Scientist: The surface this minibinder covers is a patch of strands, loops and helices on small ribosomal subunit protein bS16 from a Chlamydiota bacterium.

The target sequence is: MAVKIRLSRTGRRNCSKFRLIAADTRFPRDGRLIENLGSYDPHQVEDSLKAHFDKERVQYWVSVGAELTDSVHDLFRTRFPEILDLIRNRREKQLKKKRED

The starting binder is: SERERIRAEILRLFDRYADALEEAGAEEAIRALSRELEEFVRGRGYRRTIGALEDITDAVERGEEPPERLVDRLLGIMFRLQEAAEEEAAQ

A model of the two together, with the target as the first chain:
């Protein structure tokens, strides 16, 4: 199963919000939602409260090889920077396993 | 204040285009948003995003990428602009 972590728009007209989701890339257009991973509300006045992510579930999907869309990568650079460390650790672990094999 | 005005304009751009970008065949909305963002950033010195917006506009004109990917790239740019506005406020 090929999984991508992406943003899906929700909310009302003139009050956009975004939902972070794990989606199955085998399905066209809308994809199939596998799991809701959080939200991003650009209208929240407190900057630190704009993003709410289920970090454990994001880490799980990343650990099994899920890719981030460009927008999610941009968002995580400042909102969930430790996930980028997890991606690096995944790569390092894969390189170590490859050498041992 | 000028900062509050910039933040409000970024939110207006989020809201103005969100519905159109989610609809199938949103190529004209992508083009319109790209142009509006280019004008927004050019007047305010967000130089790092101007090239990315020009690349998106060129991609639309040449049909080089699926519209869904271009929408995602525009969304990323809007997050980066919101981050820059918040960072200036924190100084």
């Amino acid at each position: 199963m090929a999984v991508k972590i992406r943003l899906s728009r929700t909310g009302r007209r003139n009050c956009s919000k975004f939902r972070l989701i794990a989606a199955d890339t085998r399905f066209p257009r809308d994809g199939r939602l596998i799991e809701n991973l959080g939200s991003y509300d650009p209208h929240q006045v407190e900057d630190s409260l704009k993003a709410h992510f289920d970090k454990e579930r994001v880490q799980y999907w990343v650990s099994v090889g899920a890719e981030l869309t460009d927008s999610v990568h941009d968002l995580f650079r400042t909102r969930f920077p430790e996930i980028l460390d997890l991606i690096r650790n995944r790569r390092e672990k894969q390189l170590k396993k490859k050498r041992e094999d | 204040s000028e900062r509050e005005r910039i933040r409000a304009e970024i939110l207006r751009l989020f809201d103005r285009y969100a519905d159109a970008l989610e609809e199938a065949g949103a190529e004209e909305a992508i083009r319109a948003l790209s142009r509006e963002l280019e004008e927004f950033v050019r007047g305010r010195g967000y130089r790092r995003t101007i090239g990315a917006l020009e690349d998106i506009t060129d991609a639309v004109e040449r049909g080089e990428e699926p519209p869904e990917r271009l929408v995602d790239r525009l969304l990323g740019i809007m997050f980066r602009l919101q981050e820059a506005a918040e960072e200036e406020a924190a100084q």

How do they meet?

Colleague: Binder helix 1 lies along target R9, N14, S16, F18, P42 and H43, while helix 4 reaches target L7, Y40 and the stretch from T69 to T78. All structures and outcomes here are computed, and none has been measured.

Scientist: What does F14→Y + D19→N + D72→F do to the binder?

Colleague: It comes out far behind the start in the prediction, with no reliable pose. In helix 1, F14 rested on target F18 and P42, and D19 paired with target R9. In helix 4, D72 hydrogen-bonded to target T69, D70 and S71, which a phenyl ring cannot do. Any of the three could be responsible.

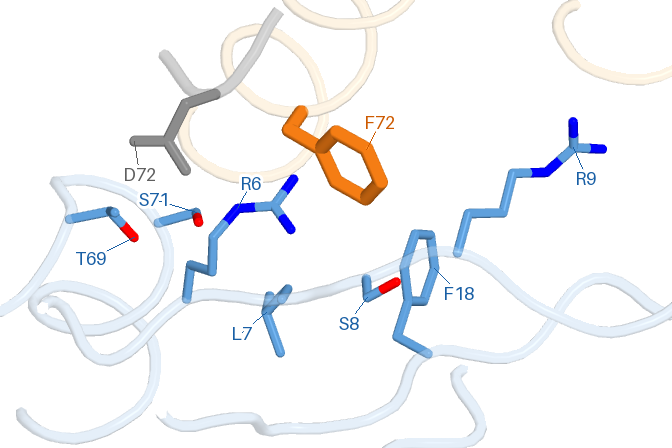
D72→F near target T69 and S71, with the old side chain gray, the new one orange and target residues blue. Each close-up shows one of several predicted models, with close polar atoms joined by dashes; some don't hold up in repeat predictions, and the text doesn't count them.

Scientist: And L11→Y + D15→V + E86→L?

Colleague: The prediction puts that behind the start. In helix 1, Y11 keeps leucine's contacts with target P42 and H43 and adds a backbone hydrogen bond, but V15 cannot make aspartate's bonds to target S16 and H43. In helix 4, L86 gives up a salt bridge to target K50. The polar losses may outweigh the gain.

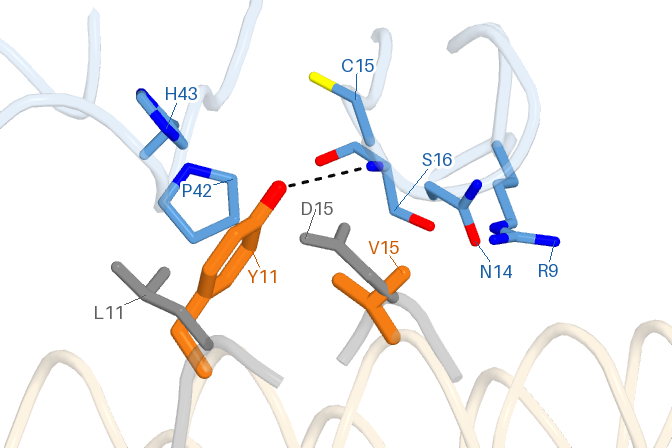
D15→V and L11→Y beside target S16, P42 and H43.

Scientist: What about F14→Y alone?

Colleague: It comes out behind in the prediction. The ring still meets target F18 but leaves target P42, and binder R7 and D72 each lose a backbone hydrogen bond. The added hydroxyl may disturb the fit in this setting.

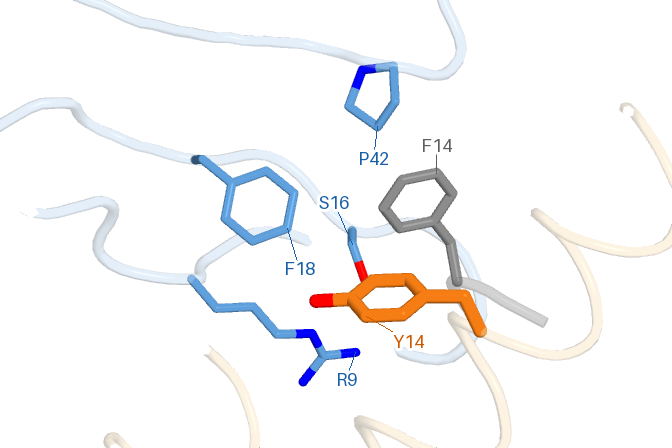
F14→Y with target F18 and P42.

Scientist: How does F14→W + D72→S fare?

Colleague: Far behind in the prediction, without a trustworthy pose. Tryptophan may be too bulky against target F18, or serine too short for aspartate's hydrogen bonds around target S71.

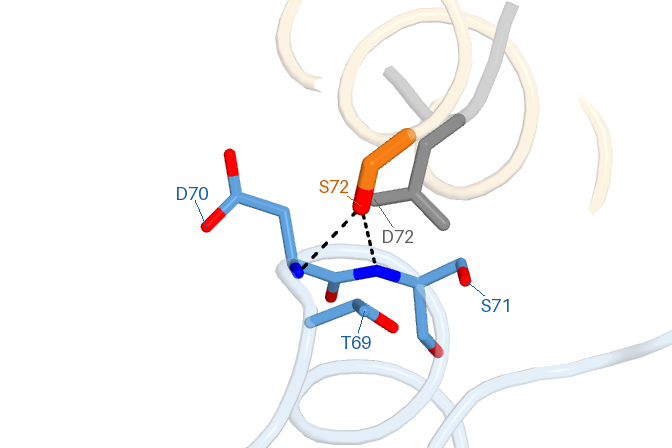
D72→S beside target T69, D70 and S71.

Scientist: Take F14→D + A24→V + E83→K.

Colleague: That comes out far behind, and the predicted pose is unreliable. A charge at binder position 14 plausibly suits nonpolar target F18 and P42 poorly. But helix 4 also loses E83, which hydrogen-bonded to target T78. A24, in a binder loop, had no lasting contact.

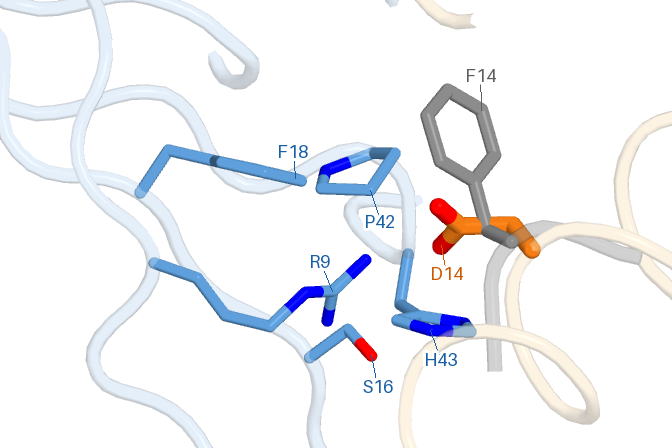
F14→D near target F18 and P42.

Scientist: What of E22→Y + D72→R + L75→M?

Colleague: The prediction leaves it far behind, with no dependable pose. E22 in helix 1 only grazed target R9, whereas binder L75 in helix 4 nestled against target L7, F18 and S71. Arginine may not fit D72's hydrogen-bonding site, though that change is not isolated.

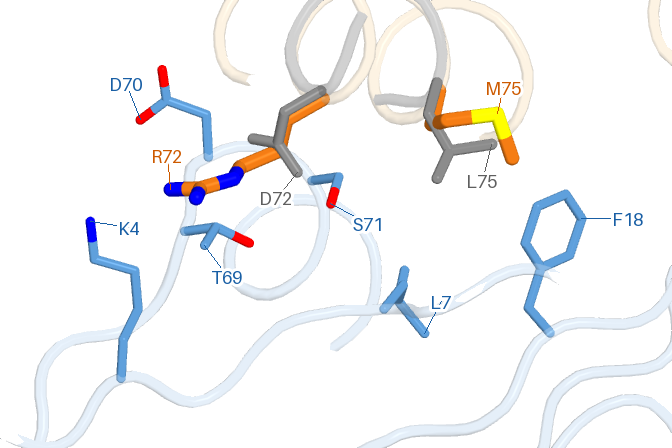
D72→R and L75→M, laid onto the earlier pose, near target L7, F18 and S71.

Scientist: Suppose we take F14→Y + A24→P + Q82→L.

Colleague: It comes out ahead in the prediction and becomes the best design so far. Y14 lies against target S16 and F18, and P24 stays off the target. In helix 4, L82 only brushes target Y40 and P42, where glutamine made hydrogen bonds. The contacts don't explain the gain. Since F14→Y alone fell behind, one or both companions seem to matter.

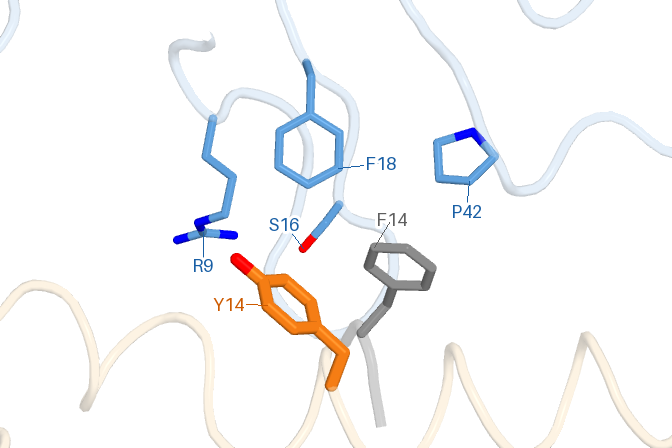
F14→Y with target S16, F18 and P42.

Scientist: Building on that, Y14→L + D15→V + A20→E?

Colleague: It is about level in the prediction, so none is kept. L14 shifts to target P42, V15 loses the hydrogen bonds to target C15, S16 and H43, and E20 in helix 1 makes no lasting contact. A new salt bridge from binder R73 to target D70 may help compensate.

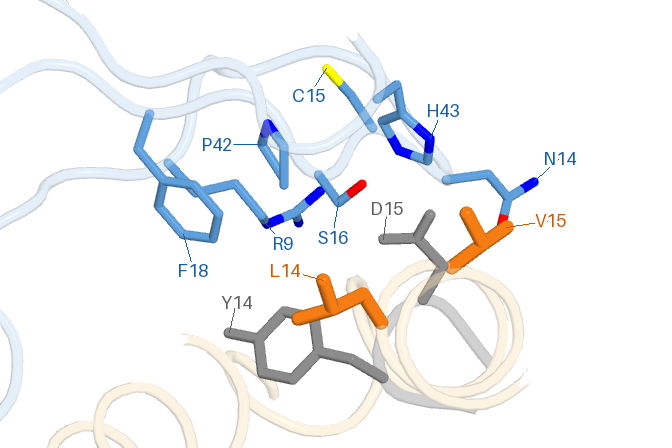
D15→V and Y14→L among target S16, F18, P42 and H43.

Scientist: How about D15→Q + R73→N?

Colleague: That pair comes out far behind the best design so far in the prediction. Neutral Q15 still bonds to target S16, but no longer to H43 or the backbone. N73 in helix 4 loses arginine's contact with target D70, and binder D19 loses its bridge to target R9. Either substitution could be costly.

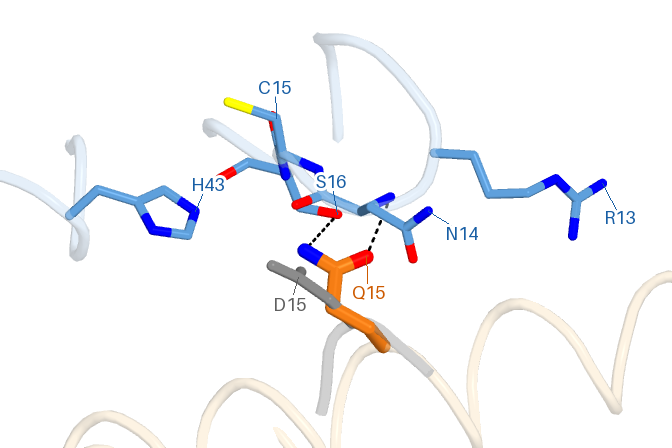
D15→Q beside target N14, S16 and H43.

Scientist: And E83→N by itself?

Colleague: The prediction has it roughly even, and it is not kept. Asparagine still touches target T78 but drops the salt bridge to target R79. Binder E86 picks up that partner, perhaps covering the loss.

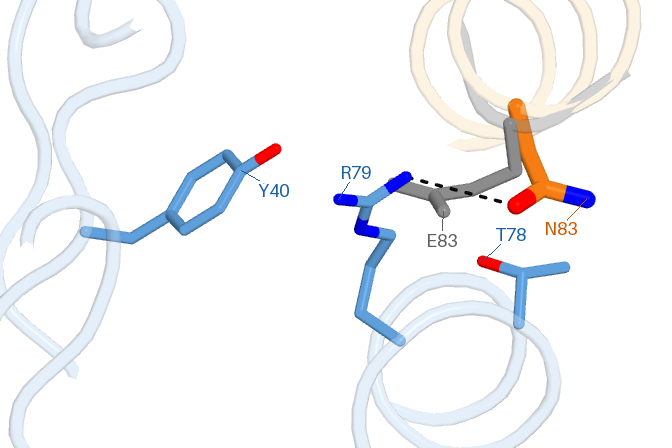
E83→N with target T78 and R79.

Scientist: What does D15→E do?

Colleague: It comes out ahead in the prediction, giving a new best design so far. Glutamate keeps the charge and the hydrogen bonds to target S16 and H43. Its extra methylene probably helps by letting it lie against both residues as well as target N14.

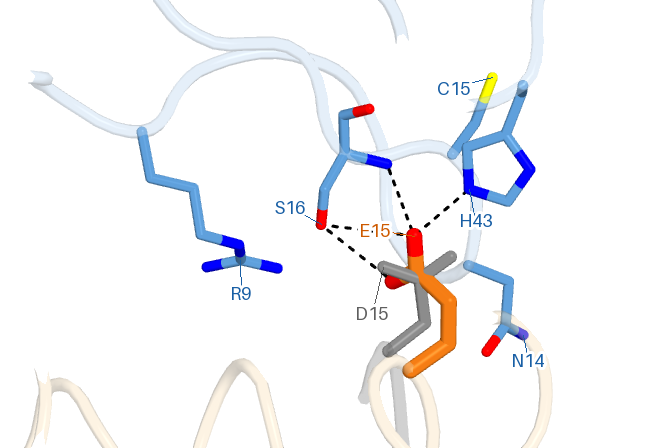
D15→E beside target N14, S16 and H43.

Scientist: From there, E15→D + A18→R?

Colleague: Behind, in the prediction. The shorter acid loses target H43. In helix 1, A18 only skimmed target R9 and S16. Arginine adds hydrogen bonds to target G11, R12 and S16, but brings a positive charge beside R9, which may offset them.

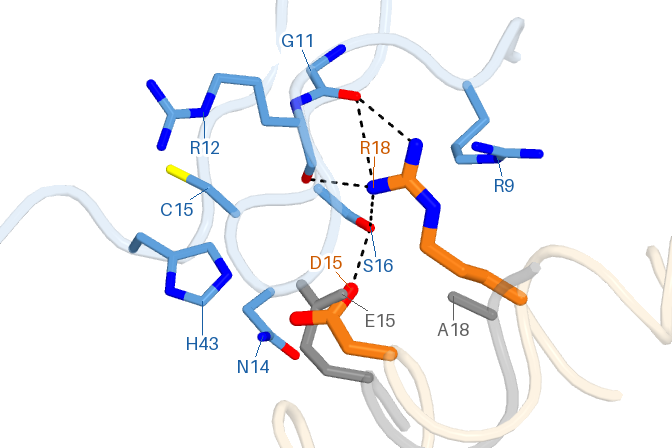
E15→D and A18→R near target R9, S16 and H43.

Scientist: What happens with L75→S + F79→Y + R80→Q in helix 4?

Colleague: The design comes out far behind in the prediction. Small, polar S75 leaves target L7 and hardly reaches target F18. Y79 loses phenylalanine's contacts with both, and Q80 trades a salt bridge with target D74 for hydrogen bonds. Uncovering that nonpolar patch is a plausible cost.

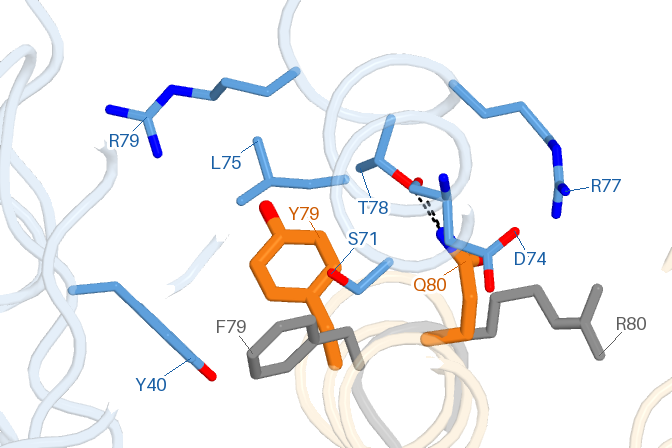
F79→Y and R80→Q with target Y40, D74, L75 and T78.

Scientist: And L11→N + E15→D?

Colleague: The prediction places it far behind, and the pose moves. N11 leaves target P42 and H43 for S16, while D15 turns toward target R9 and N14. Other designs with D15 held their pose, so leucine may help seat helix 1.

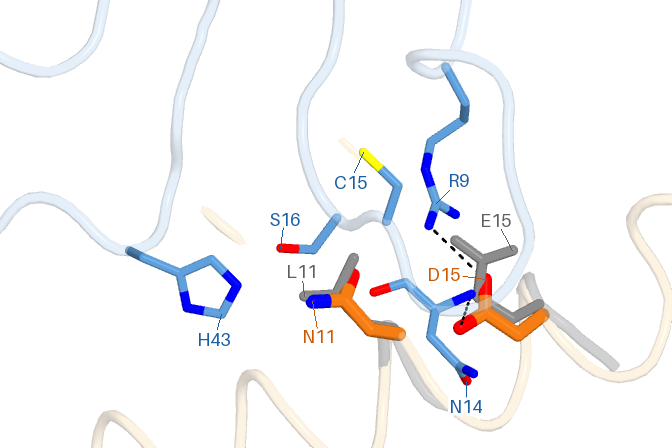
E15→D and L11→N, with the old binder laid onto the new pose, near target R9, S16 and H43.

Scientist: Where does E22→V + F79→Y land?

Colleague: About level in the prediction, so neither is kept. V22 lets go of target R9. Y79 leaves target L7 and F18 but hydrogen-bonds to target T78 and R79, apparently a fair exchange. That points toward S75 or Q80 in the earlier design containing Y79.

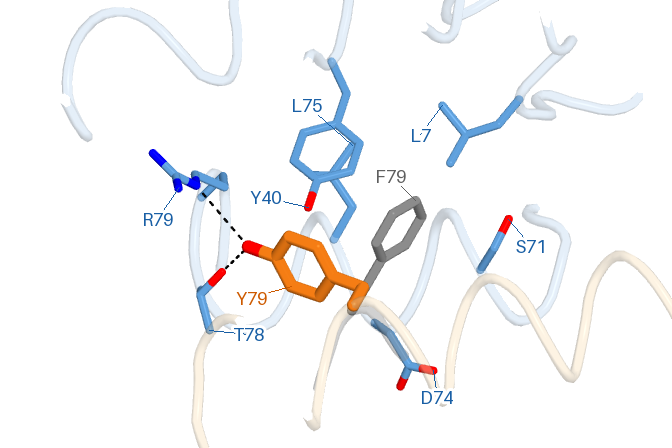
F79→Y among target Y40, L75, T78 and R79.

Scientist: What about E22→L + F79→P + R80→G?

Colleague: It comes out far behind, with no credible predicted pose. The side chains that met target R9, Y40 and D74 are replaced, and adjacent proline and glycine probably disrupt helix 4.

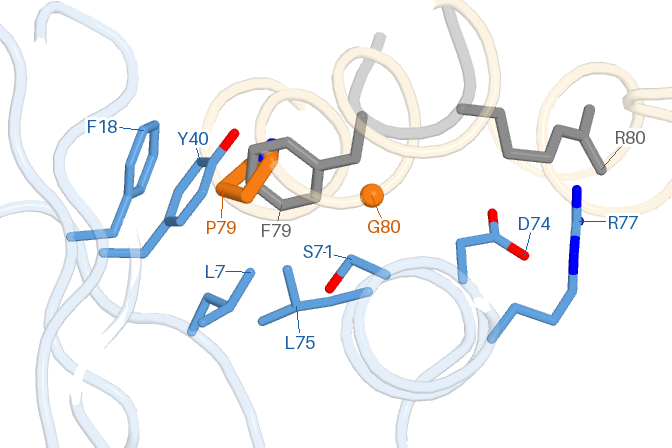
F79→P and R80→G near target Y40, D74 and L75.

Scientist: And A52→R + F79→I?

Colleague: This one comes out ahead in the prediction and is now the best design so far. From helix 3, where alanine had no lasting contact, R52 forms a salt bridge with target D74. I79 keeps target Y40 and L75 while releasing L7, F18 and S71. The new charge pair is an appealing explanation, but neither substitution appears alone.

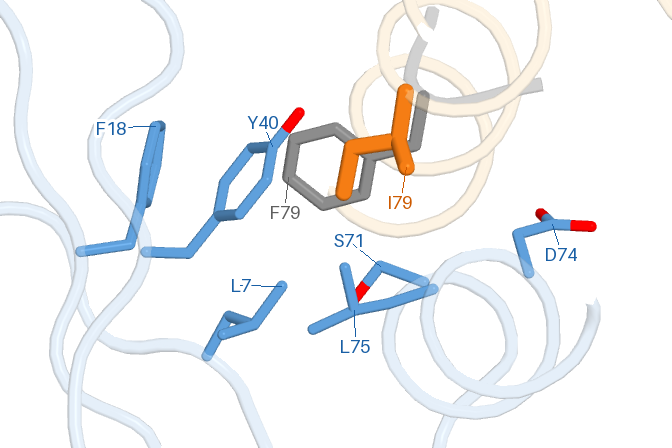
F79→I with target L7, F18, Y40 and L75.

Scientist: On that design, E15→I + I79→V?

Colleague: The prediction puts it behind. I15 still touches target N14 and C15 but cannot hydrogen-bond to S16 or H43. V79 keeps isoleucine's partners, so the missing acid seems the likelier cause, although binder E86 also loses its bridge to target K50.

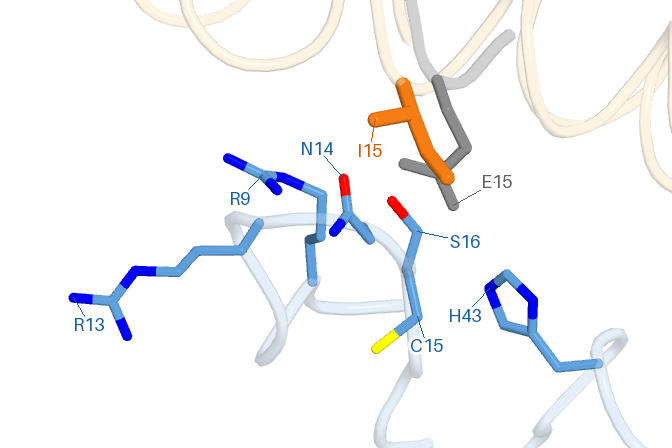
E15→I beside target N14, C15, S16 and H43.

Scientist: How does E15→D + R48→E + I79→F compare?

Colleague: It comes out behind in the prediction. D15 keeps its hydrogen bonds but hugs the target less closely. E48 in helix 3 gains a salt bridge to target R77, and F79 regains target L7 and F18, while binder R7 loses bonds to target H43 and Q44. The result fits a preference for E15 without isolating it.

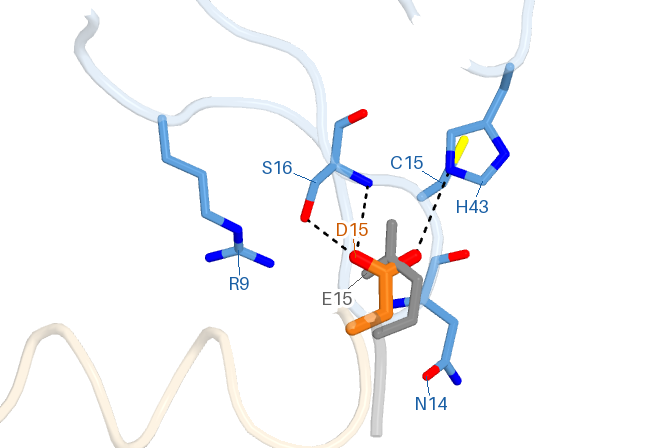
E15→D with target N14, S16 and H43.

Scientist: So which design is best overall?

Colleague: The one with F14→Y + D15→E + A24→P + A52→R + F79→I + Q82→L. It comes out far ahead of the start, with a confidently predicted interface.

Its sequence is: SERERIRAEILRLYERYADALEEPGAEEAIRALSRELEEFVRGRGYRRTIGRLEDITDAVERGEEPPERLVDRLLGIMIRLLEAAEEEAAQ

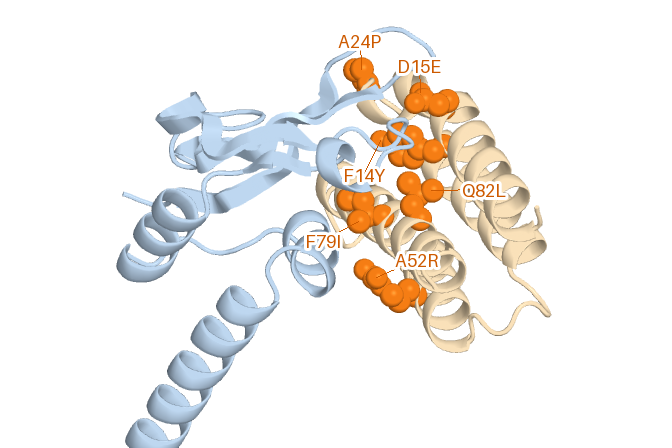
The whole final complex, with the target pale blue, the binder pale orange and side chains that differ from the start as orange spheres.

Scientist: What does this target want from a binder?

Colleague: The predictions favor a nonpolar center with polar partners around it. That means binder L11 on target P42 and H43, a ring or leucine at binder position 14, binder L75 on target L7 and F18, and a hydrophobic side chain such as I79 on target Y40 and L75.

The clearest single preference is glutamate at binder position 15, long enough to both touch and hydrogen-bond with target S16 and H43. The favored design also pairs binder D19 with target R9, R52 with target D74, and D72 with target T69 and S71.

On evidence from combined substitutions, the predictions argue against replacing D72, putting small polar residues at binder positions 11 or 75, placing a charge or tryptophan at 14, and introducing proline and glycine into helix 4.